The target was an AsnC family protein from Paracoccus.

Target sequence: MRPVFVQFRCVPGQTYAVADAIYEREIVSELYSTSGDYDLMAKVYIPEDEDVGHYLSENLFGIDGIMRTLTTMTFKAF

Starting nanobody, numbered sequentially along the chain: QVQLQESGGGLVQAGGSLRLSCAASGSLSNLLPMDWDRQAPGKQRELVATIFKSGGTYYADSVKGRFTISRDNAKNTVYLQMNSLKPEDTAVYYCNANIIEEDFSSKEYWGQGTQVTVSS

This is the structural model for those sequences.
């Protein structure tokens, strides 16, 4: 099982509320506030029998306050 | 692929009202929030209002109480009702949508914009 990294751009002033909502879904292993073009970064382990797009959409992408997302798939852990 | 078409802009006197429309077409599954942004001459583009999939909304402080964003899911159309317009609201208004693509990232789609001019 390899992690997927998801970055979130949030509406102004709602980053902490979005972070709380993401935590409450109980599917992220790590969640950070970040600088740059995005406000949050999550590390998510996708169950082997789940479709990545479906899993992320059902659990994360519907949260109010999220404007944009960037999903980074991984290939190899070192 | 998603196409966005804005309409409803024009010239209006201060204190007046306009209603902007943004019709969306194409592959609209996995649609994230839709936004209205605006850009006045010599200024940076700014977020005006957002409507989320749940129907929740966000408004910039400069328009709160005067502007209302809404969605008609049957028509795949988002509206911006602009009341109590001020000369400072003069700008090109852009509709924006974010769609989850096959690589599981969102991609922004923009309309071409509609001019709103508020005379004093």
């Amino acid at each position: 099982m390899r992690p997927v990294f998801v970055q979130f751009r949030c509406v102004p002033g709602q980053t902490y509320a979005v972070a709380d909502a993401i935590y409450e879904r109980e599917i992220v292993s790590e969640l950070y506030s970040t600088s740059g073009d995005y406000d949050l970064m999550a590390k998510v382990y996708i169950p082997e029998d789940e479709d990545v797009g479906h899993y992320l959409s059902e659990n994360l992408f519907g949260i109010d306050g999220i404007m944009r997302t960037l999903t980074t798939m991984t290939f190899k852990a070192f | 692929q998603v196409q966005l078409q804005e309409s409803g802009g024009g010239l209006v006197q201060a204190g007046g009202s306009l209603r902007l429309s943004c019709a969306a077409s194409g592959s609209l599954s996995n649609l994230l929030p839709m936004d209205w942004d605006r850009q006045a001459p010599g200024k940076q583009r700014e977020l005006v209002a957002t409507i989320f999939k749940s129907g929740g909304t966000y408004y910039a402080d400069s328009v709160k109480g005067r502007f209302t964003i809404s969605r008609d899911n049957a028509k795949n159309t988002v509206y911006l009702q602009m009341n109590s317009l001020k000369p400072e609201d003069t700008a090109v208004y852009y509709c924006n949508a974010n769609i989850i693509e096959e690589d599981f990232s969102s991609k922004e789609y923009w309309g071409q914009g509609t001019q709103v001019t508020v005379s004093s």

Every structure and every effect on binding described here was computed, not measured.

Round 1 made Phe104→Gly and Ser105→Thr in the nanobody's CDR3, and predicted affinity rose. Phe104 had rested against the target's Val52, Gly53 and Thr71. Glycine gave up that packing, but kept the backbone hydrogen bond to Thr71 and added one to Thr69, while Thr105 met target Leu70 and Thr71 much as serine had. Glycine's flexibility may have helped the loop settle along this strand, though the mutations were not tested separately. Both were carried forward.

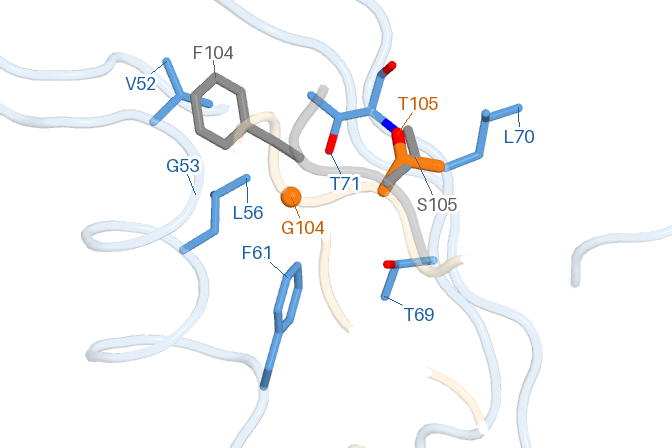
Phe104→Gly and Ser105→Thr beside target Val52, Gly53 and Thr69 to Thr71, with old side chains gray, new ones orange and target residues blue. Here and below, any dashes link polar atoms that lie close in one sampled model; the description keeps to bonds found in a majority of the models.

Round 2 tried Gly104→Ser alone, which scored below the running best. The variant could not be placed reliably on the target, so there were no new contacts to compare. Possibly the backbone here needed a shape that glycine adopts most easily.

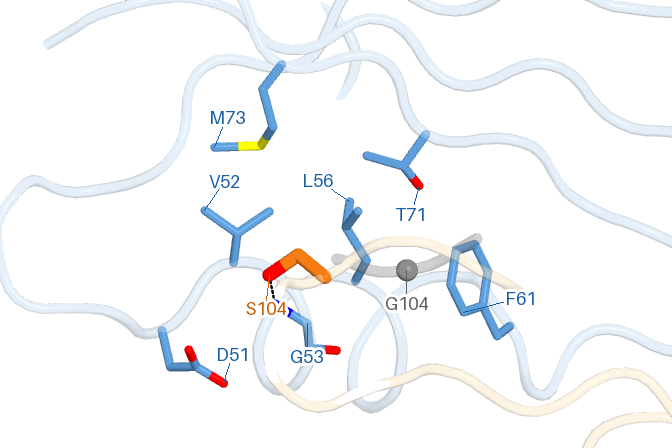
Gly104→Ser near target Val52, Gly53, Leu56 and Thr71.

Round 3 paired Gly56→Ile in CDR2 with Asp103→Glu in CDR3, and predicted affinity fell sharply. Gly56 had only grazed target Asp64, and Asp103 had bonded to target Thr71 through its backbone. Again no dependable binding mode emerged. Replacing glycine with a branched side chain was the more drastic change, but either mutation could have been responsible.

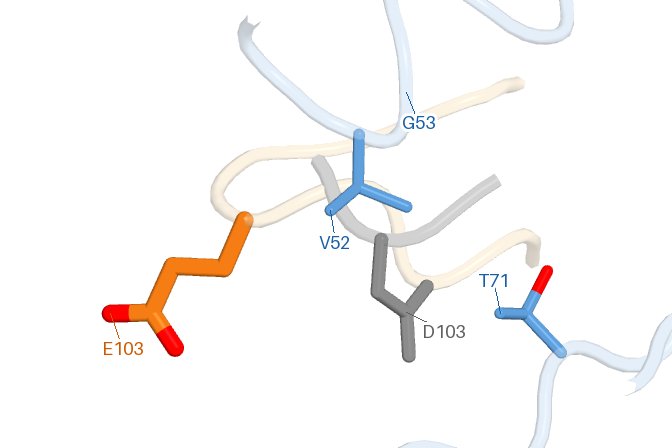
Asp103→Glu, with the variant overlaid on the earlier design's pose, near target Val52, Gly53 and Thr71.

In round 4, Pro33→Val in CDR1 and the reversion Thr105→Ser together scored far above the running best. Valine lay against target Met67 as proline had, and neighbouring Leu32 now reached target Ile66 and Arg68. Ser105 kept its contacts and added a hydrogen bond from its own backbone to target Thr71. Removing proline's constraint may have let CDR1 fit more closely, apparently outweighing the loss of Glu108's salt bridge to target Arg68 and Gly104's bond to Thr71. This pair became part of the running best.

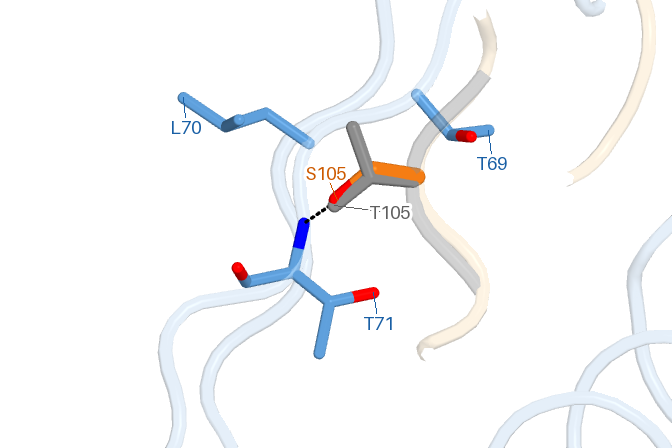
Thr105→Ser alongside target Thr69, Leu70 and Thr71.

Round 5 introduced Val33→Asn and Gly104→Phe, and predicted affinity fell. Asparagine still touched target Met67, although a polar amide is a less natural partner for methionine. Phenylalanine recovered its original packing and the Glu108 salt bridge returned, but the backbone bonds from binder residues 102, 103 and 104 to target Gly53, Thr71 and Thr69, respectively, disappeared. The ring seemed to gain its contacts at its neighbours' expense. Neither mutation was kept.

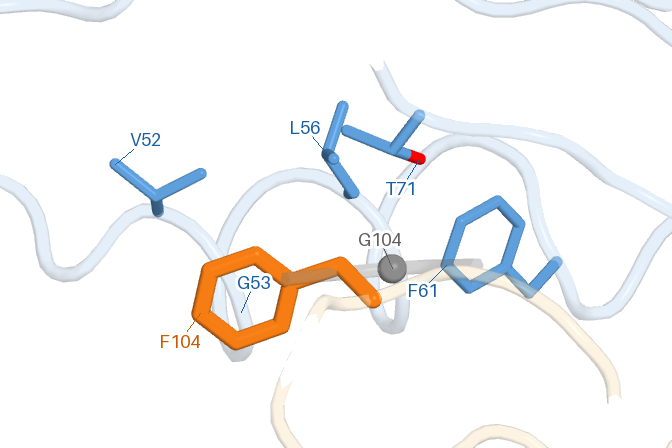
Gly104→Phe among target Val52, Gly53, Leu56, Phe61 and Thr71.

Round 6, with Val33→Leu and the CDR2 mutation Ser54→Arg, scored below the running best. Leucine maintained the contact with target Met67, but binder Leu32 lost target Phe61 and Arg68. Arginine gave up serine's hydrogen bond to target Asp64 and lay against Gly62, close to the target's own Arg25. Charge repulsion and a disturbed CDR1 were both plausible causes.

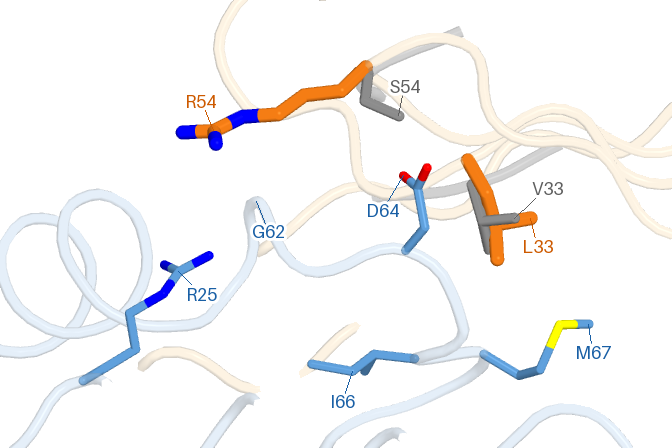
Ser54→Arg and Val33→Leu with target Arg25, Gly62, Asp64 and Met67.

Round 7 changed Phe52→His and Tyr58→Phe in CDR2, leaving predicted affinity about level. Phe52 had covered target Val11, Asp64 and Gly65, whereas histidine hydrogen-bonded to the backbone of Phe61 and Ile63. Phe58 left target Pro12, kept Val11 and picked up Gln14, Asp64 and Gly65. The loop seemed to have traded one workable arrangement for another, and the running best stayed as it was.

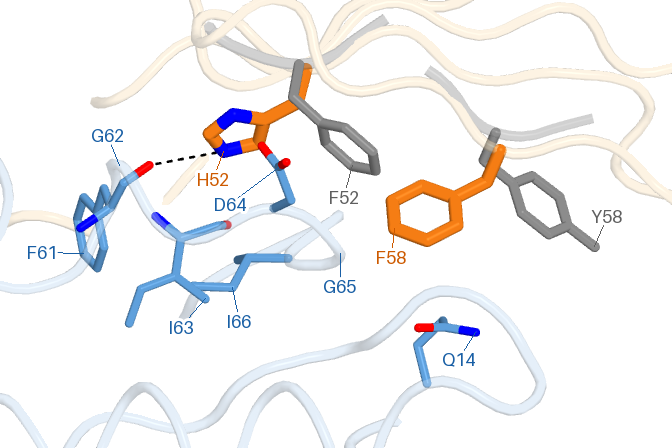
Phe52→His and Tyr58→Phe near target Gln14 and the stretch from Phe61 to Ile66.

In round 8, the CDR3 mutations Glu102→Asn and Asp103→Gln scored about even with the running best. Asn102 lost the backbone bond to target Gly53, while Gln103 kept the one to Thr71 and reached Met73. Both acids had been contributing through their main chain, which may explain why removing their charges mattered little. The pair was not adopted.

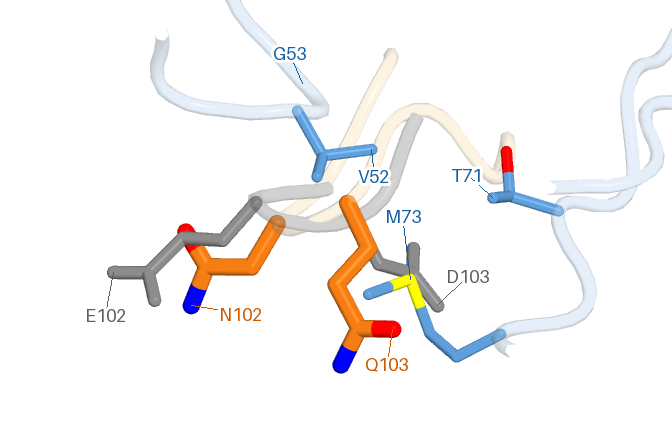
Asp103→Gln and Glu102→Asn near target Val52, Gly53, Thr71 and Met73.

Round 9 combined Asp35→Val in CDR1 with Gly104→Leu, and predicted affinity fell. Position 35 only skimmed target Met67 with either residue. Leu104 nestled against target Val52, Gly53, Leu56 and Thr71, yet the backbone bonds lost with phenylalanine were lost again, and framework Leu47 came away from Met67. Together with the serine result, this suggested that position 104 was best left without a side chain.

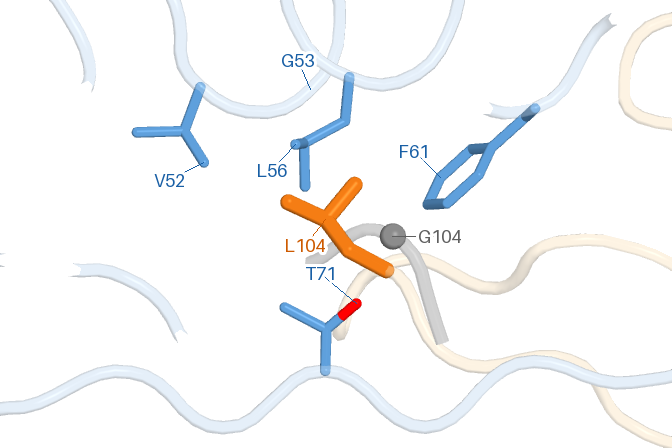
Gly104→Leu among target Val52, Gly53, Leu56, Phe61 and Thr71.

Round 10 tested Ile100→Leu and Ser105→Asn in CDR3 and came out below the running best. Leucine met target Phe61 just as isoleucine had. Asn105 still touched target Leu70 and bonded to Thr71's backbone, but its own backbone no longer bonded to Thr71. Binder Asp103 also lost its bond to that residue, while Gly104 gained one. The larger amide may have nudged the loop out of alignment.

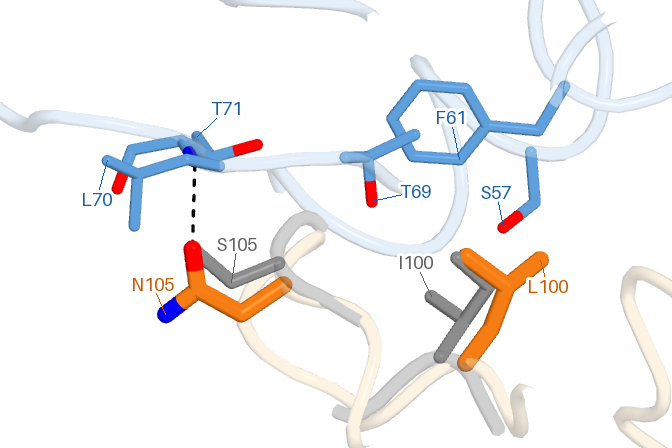
Ser105→Asn and Ile100→Leu near target Ser57, Phe61, Leu70 and Thr71.

Round 11 made the single mutation Thr50→Ala in CDR2, and predicted affinity rose. Threonine had been in marginal contact with target Met67. Alanine sat properly against it, binder Asp35 and Phe52 joined in, and Glu108 regained its salt bridge to target Arg68. The smaller, nonpolar side chain probably made room for the methionine to sink into the nanobody's surface. Ala50 was carried forward.

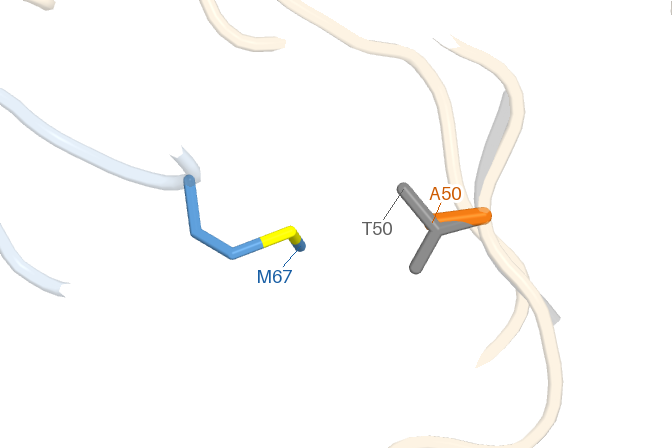
Thr50→Ala next to target Met67.

Round 12 tried Tyr58→Asp, which scored much the same as the running best and was set aside. Tyrosine had spanned target Val11 and Pro12, while aspartate touched only Val11, which binder Leu47 now also reached. The Glu108 salt bridge dropped out too, so neither it nor the aromatic ring appeared essential.

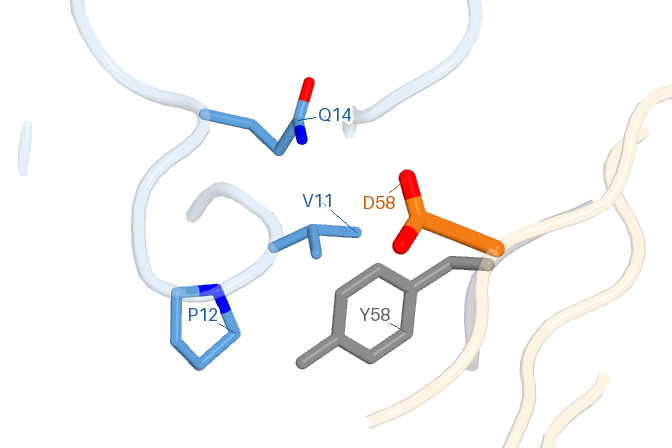
Tyr58→Asp facing target Val11, Pro12 and Gln14.

With Tyr58→Lys and Asp103→Glu in round 13, predicted affinity held steady. Lysine lay along target Val11 and hydrogen-bonded to Gln14. Glu103 kept the backbone bond to target Thr71 and reached Met73, although the backbone bonds of Glu102 and Ser105 and the Glu108 salt bridge were lost. Glutamate being tolerated here made Gly56→Ile the likelier cause of the drop in round 3. The running best was unchanged.

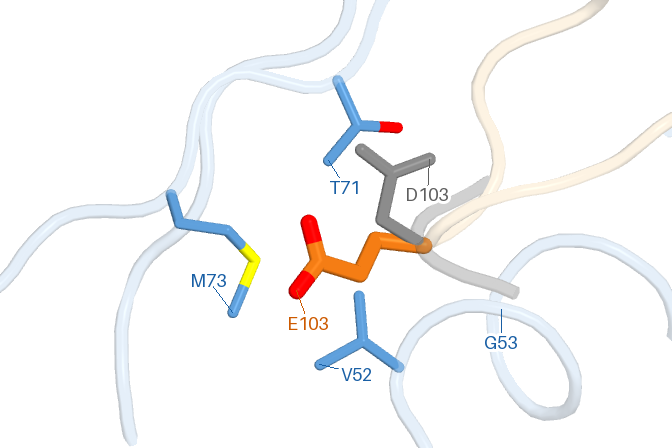
Asp103→Glu near target Val52, Gly53, Thr71 and Met73.

Round 14 brought in Leu32→Asp and Ser54→Gly, and scored far below the running best. Leu32 had contacted target Phe61, Ile66 and Arg68, but aspartate made no lasting contact, as might be expected of a charge facing a largely hydrophobic patch. Glycine lacked the hydroxyl that had bonded to target Asp64, though binder Gly56 picked up a backbone bond there. Losing the leucine looked the more costly change, but it was not isolated.

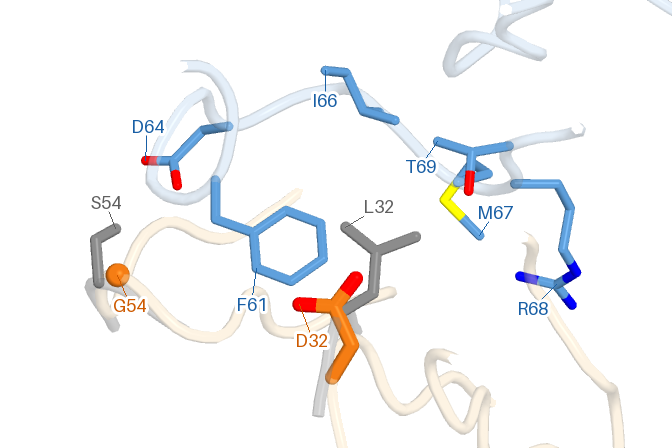
Leu32→Asp and Ser54→Gly with target Phe61, Asp64, Ile66 and Arg68.

In round 15, Tyr58→Val and Ser105→Trp sent predicted affinity steeply down. Val58 kept only target Val11. Tryptophan spread over target Leu70 and Thr71, but the backbone bonds from binder positions 103 and 105 to Thr71 were lost, as with asparagine. Leu47 and Phe52 also lost target Met67 and Val11, respectively. Since position 58 had accepted very different residues, the bulky tryptophan was the stronger suspect.

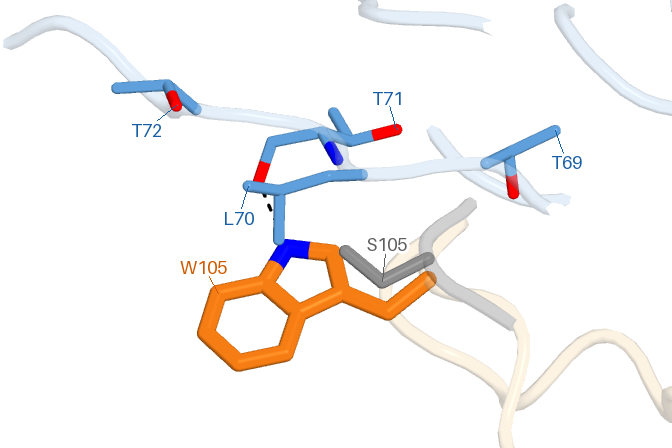
Ser105→Trp along target Thr69 to Thr72.

Round 16 made Asn98→Asp and Ser106→Leu in CDR3, and the design scored well below the running best. Asn98 had only brushed target Met67 and Arg68, and aspartate formed a salt bridge with the arginine. However, Ser106 had held target Thr69 through both backbone and hydroxyl, and leucine lost all of this, merely leaning on Arg68. Gly104 let go of Thr69 too. The new salt bridge apparently could not compensate for unfastening CDR3 from the strand.

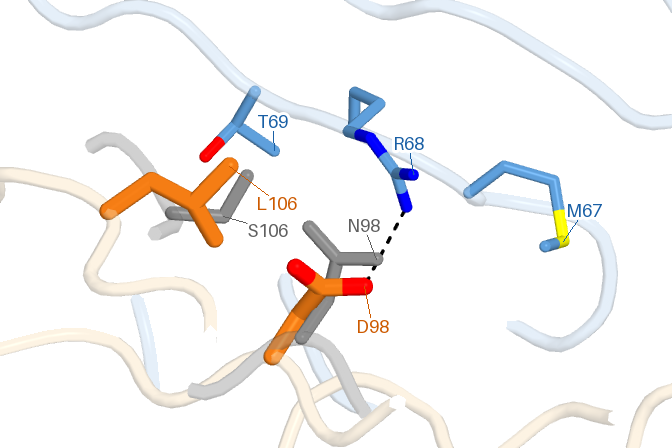
Ser106→Leu and Asn98→Asp beside target Met67, Arg68 and Thr69.

Round 17 combined Ile100→Phe with Ser105→Asn, and predicted affinity fell. Phenylalanine kept target Phe61 and added Ser57, while the backbone bonds to target Thr71 rearranged exactly as in round 10. The same result with different residues at position 100 pointed toward the shared asparagine, without proving it responsible.

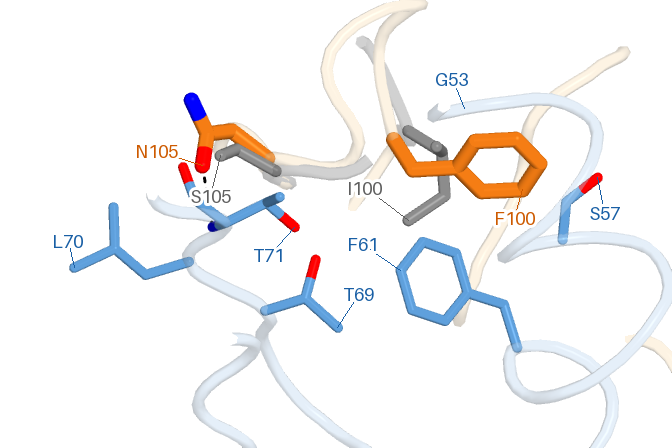
Ser105→Asn and Ile100→Phe near target Ser57, Phe61, Leu70 and Thr71.

Round 18 tested Asn98→Ser, which scored on a par with the running best and was not kept. Serine replaced asparagine's glancing contacts with a hydrogen bond to the backbone of target Met67. The contacts did not explain why this brought no gain.

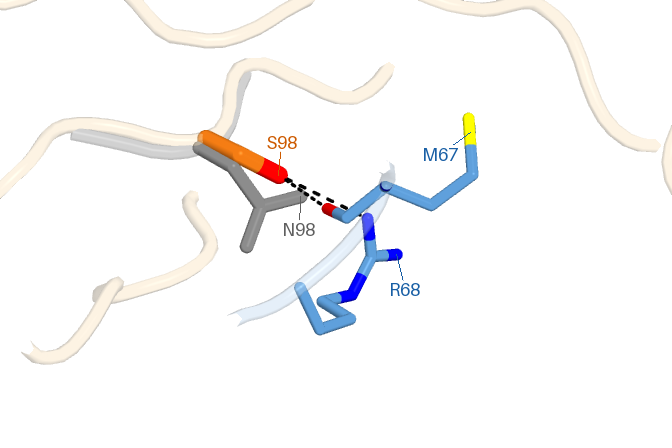
Asn98→Ser beside target Met67 and Arg68.

The best design overall was the one from round 11, carrying Pro33→Val, Thr50→Ala and Phe104→Gly. It scored far above the starting nanobody, and its interface was modelled with confidence.

Final sequence: QVQLQESGGGLVQAGGSLRLSCAASGSLSNLLVMDWDRQAPGKQRELVAAIFKSGGTYYADSVKGRFTISRDNAKNTVYLQMNSLKPEDTAVYYCNANIIEEDGSSKEYWGQGTQVTVSS

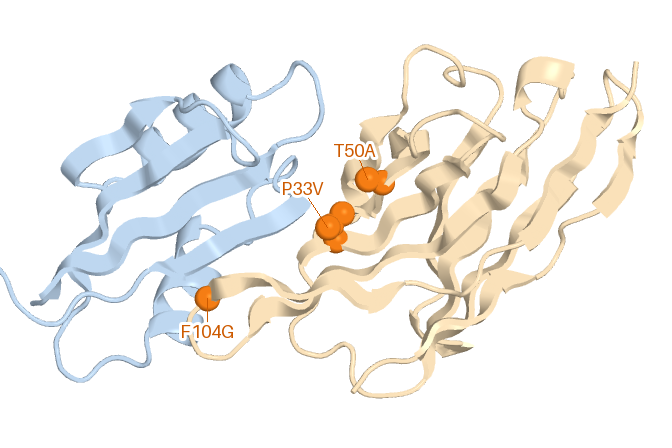
The final complex, with the target pale blue, the nanobody pale orange and side chains that differ from the start shown as orange spheres.

For this target, the predictions favored a CDR3 that hydrogen-bonded closely along the strand from Thr69 to Thr71, with glycine at binder position 104 and small serines at 105 and 106. They also favored a roomy, mostly nonpolar seat for target Met67, formed by Val33, Ala50, Leu47 and Phe52. Hydrophobic Leu32 and Ile100 covered target Phe61, and the short, polar Ser54 suited target Asp64. Binder positions 58, 102 and 103 were more forgiving, and a salt bridge to target Arg68 seemed optional.

The predictions argued against any of the side chains tried at 104, even those that added packing. With less certainty, since these mutations came in pairs, they also disfavored bulk at 56, 105 or 106, an acid at 32, and a positive charge at 54 near target Arg25.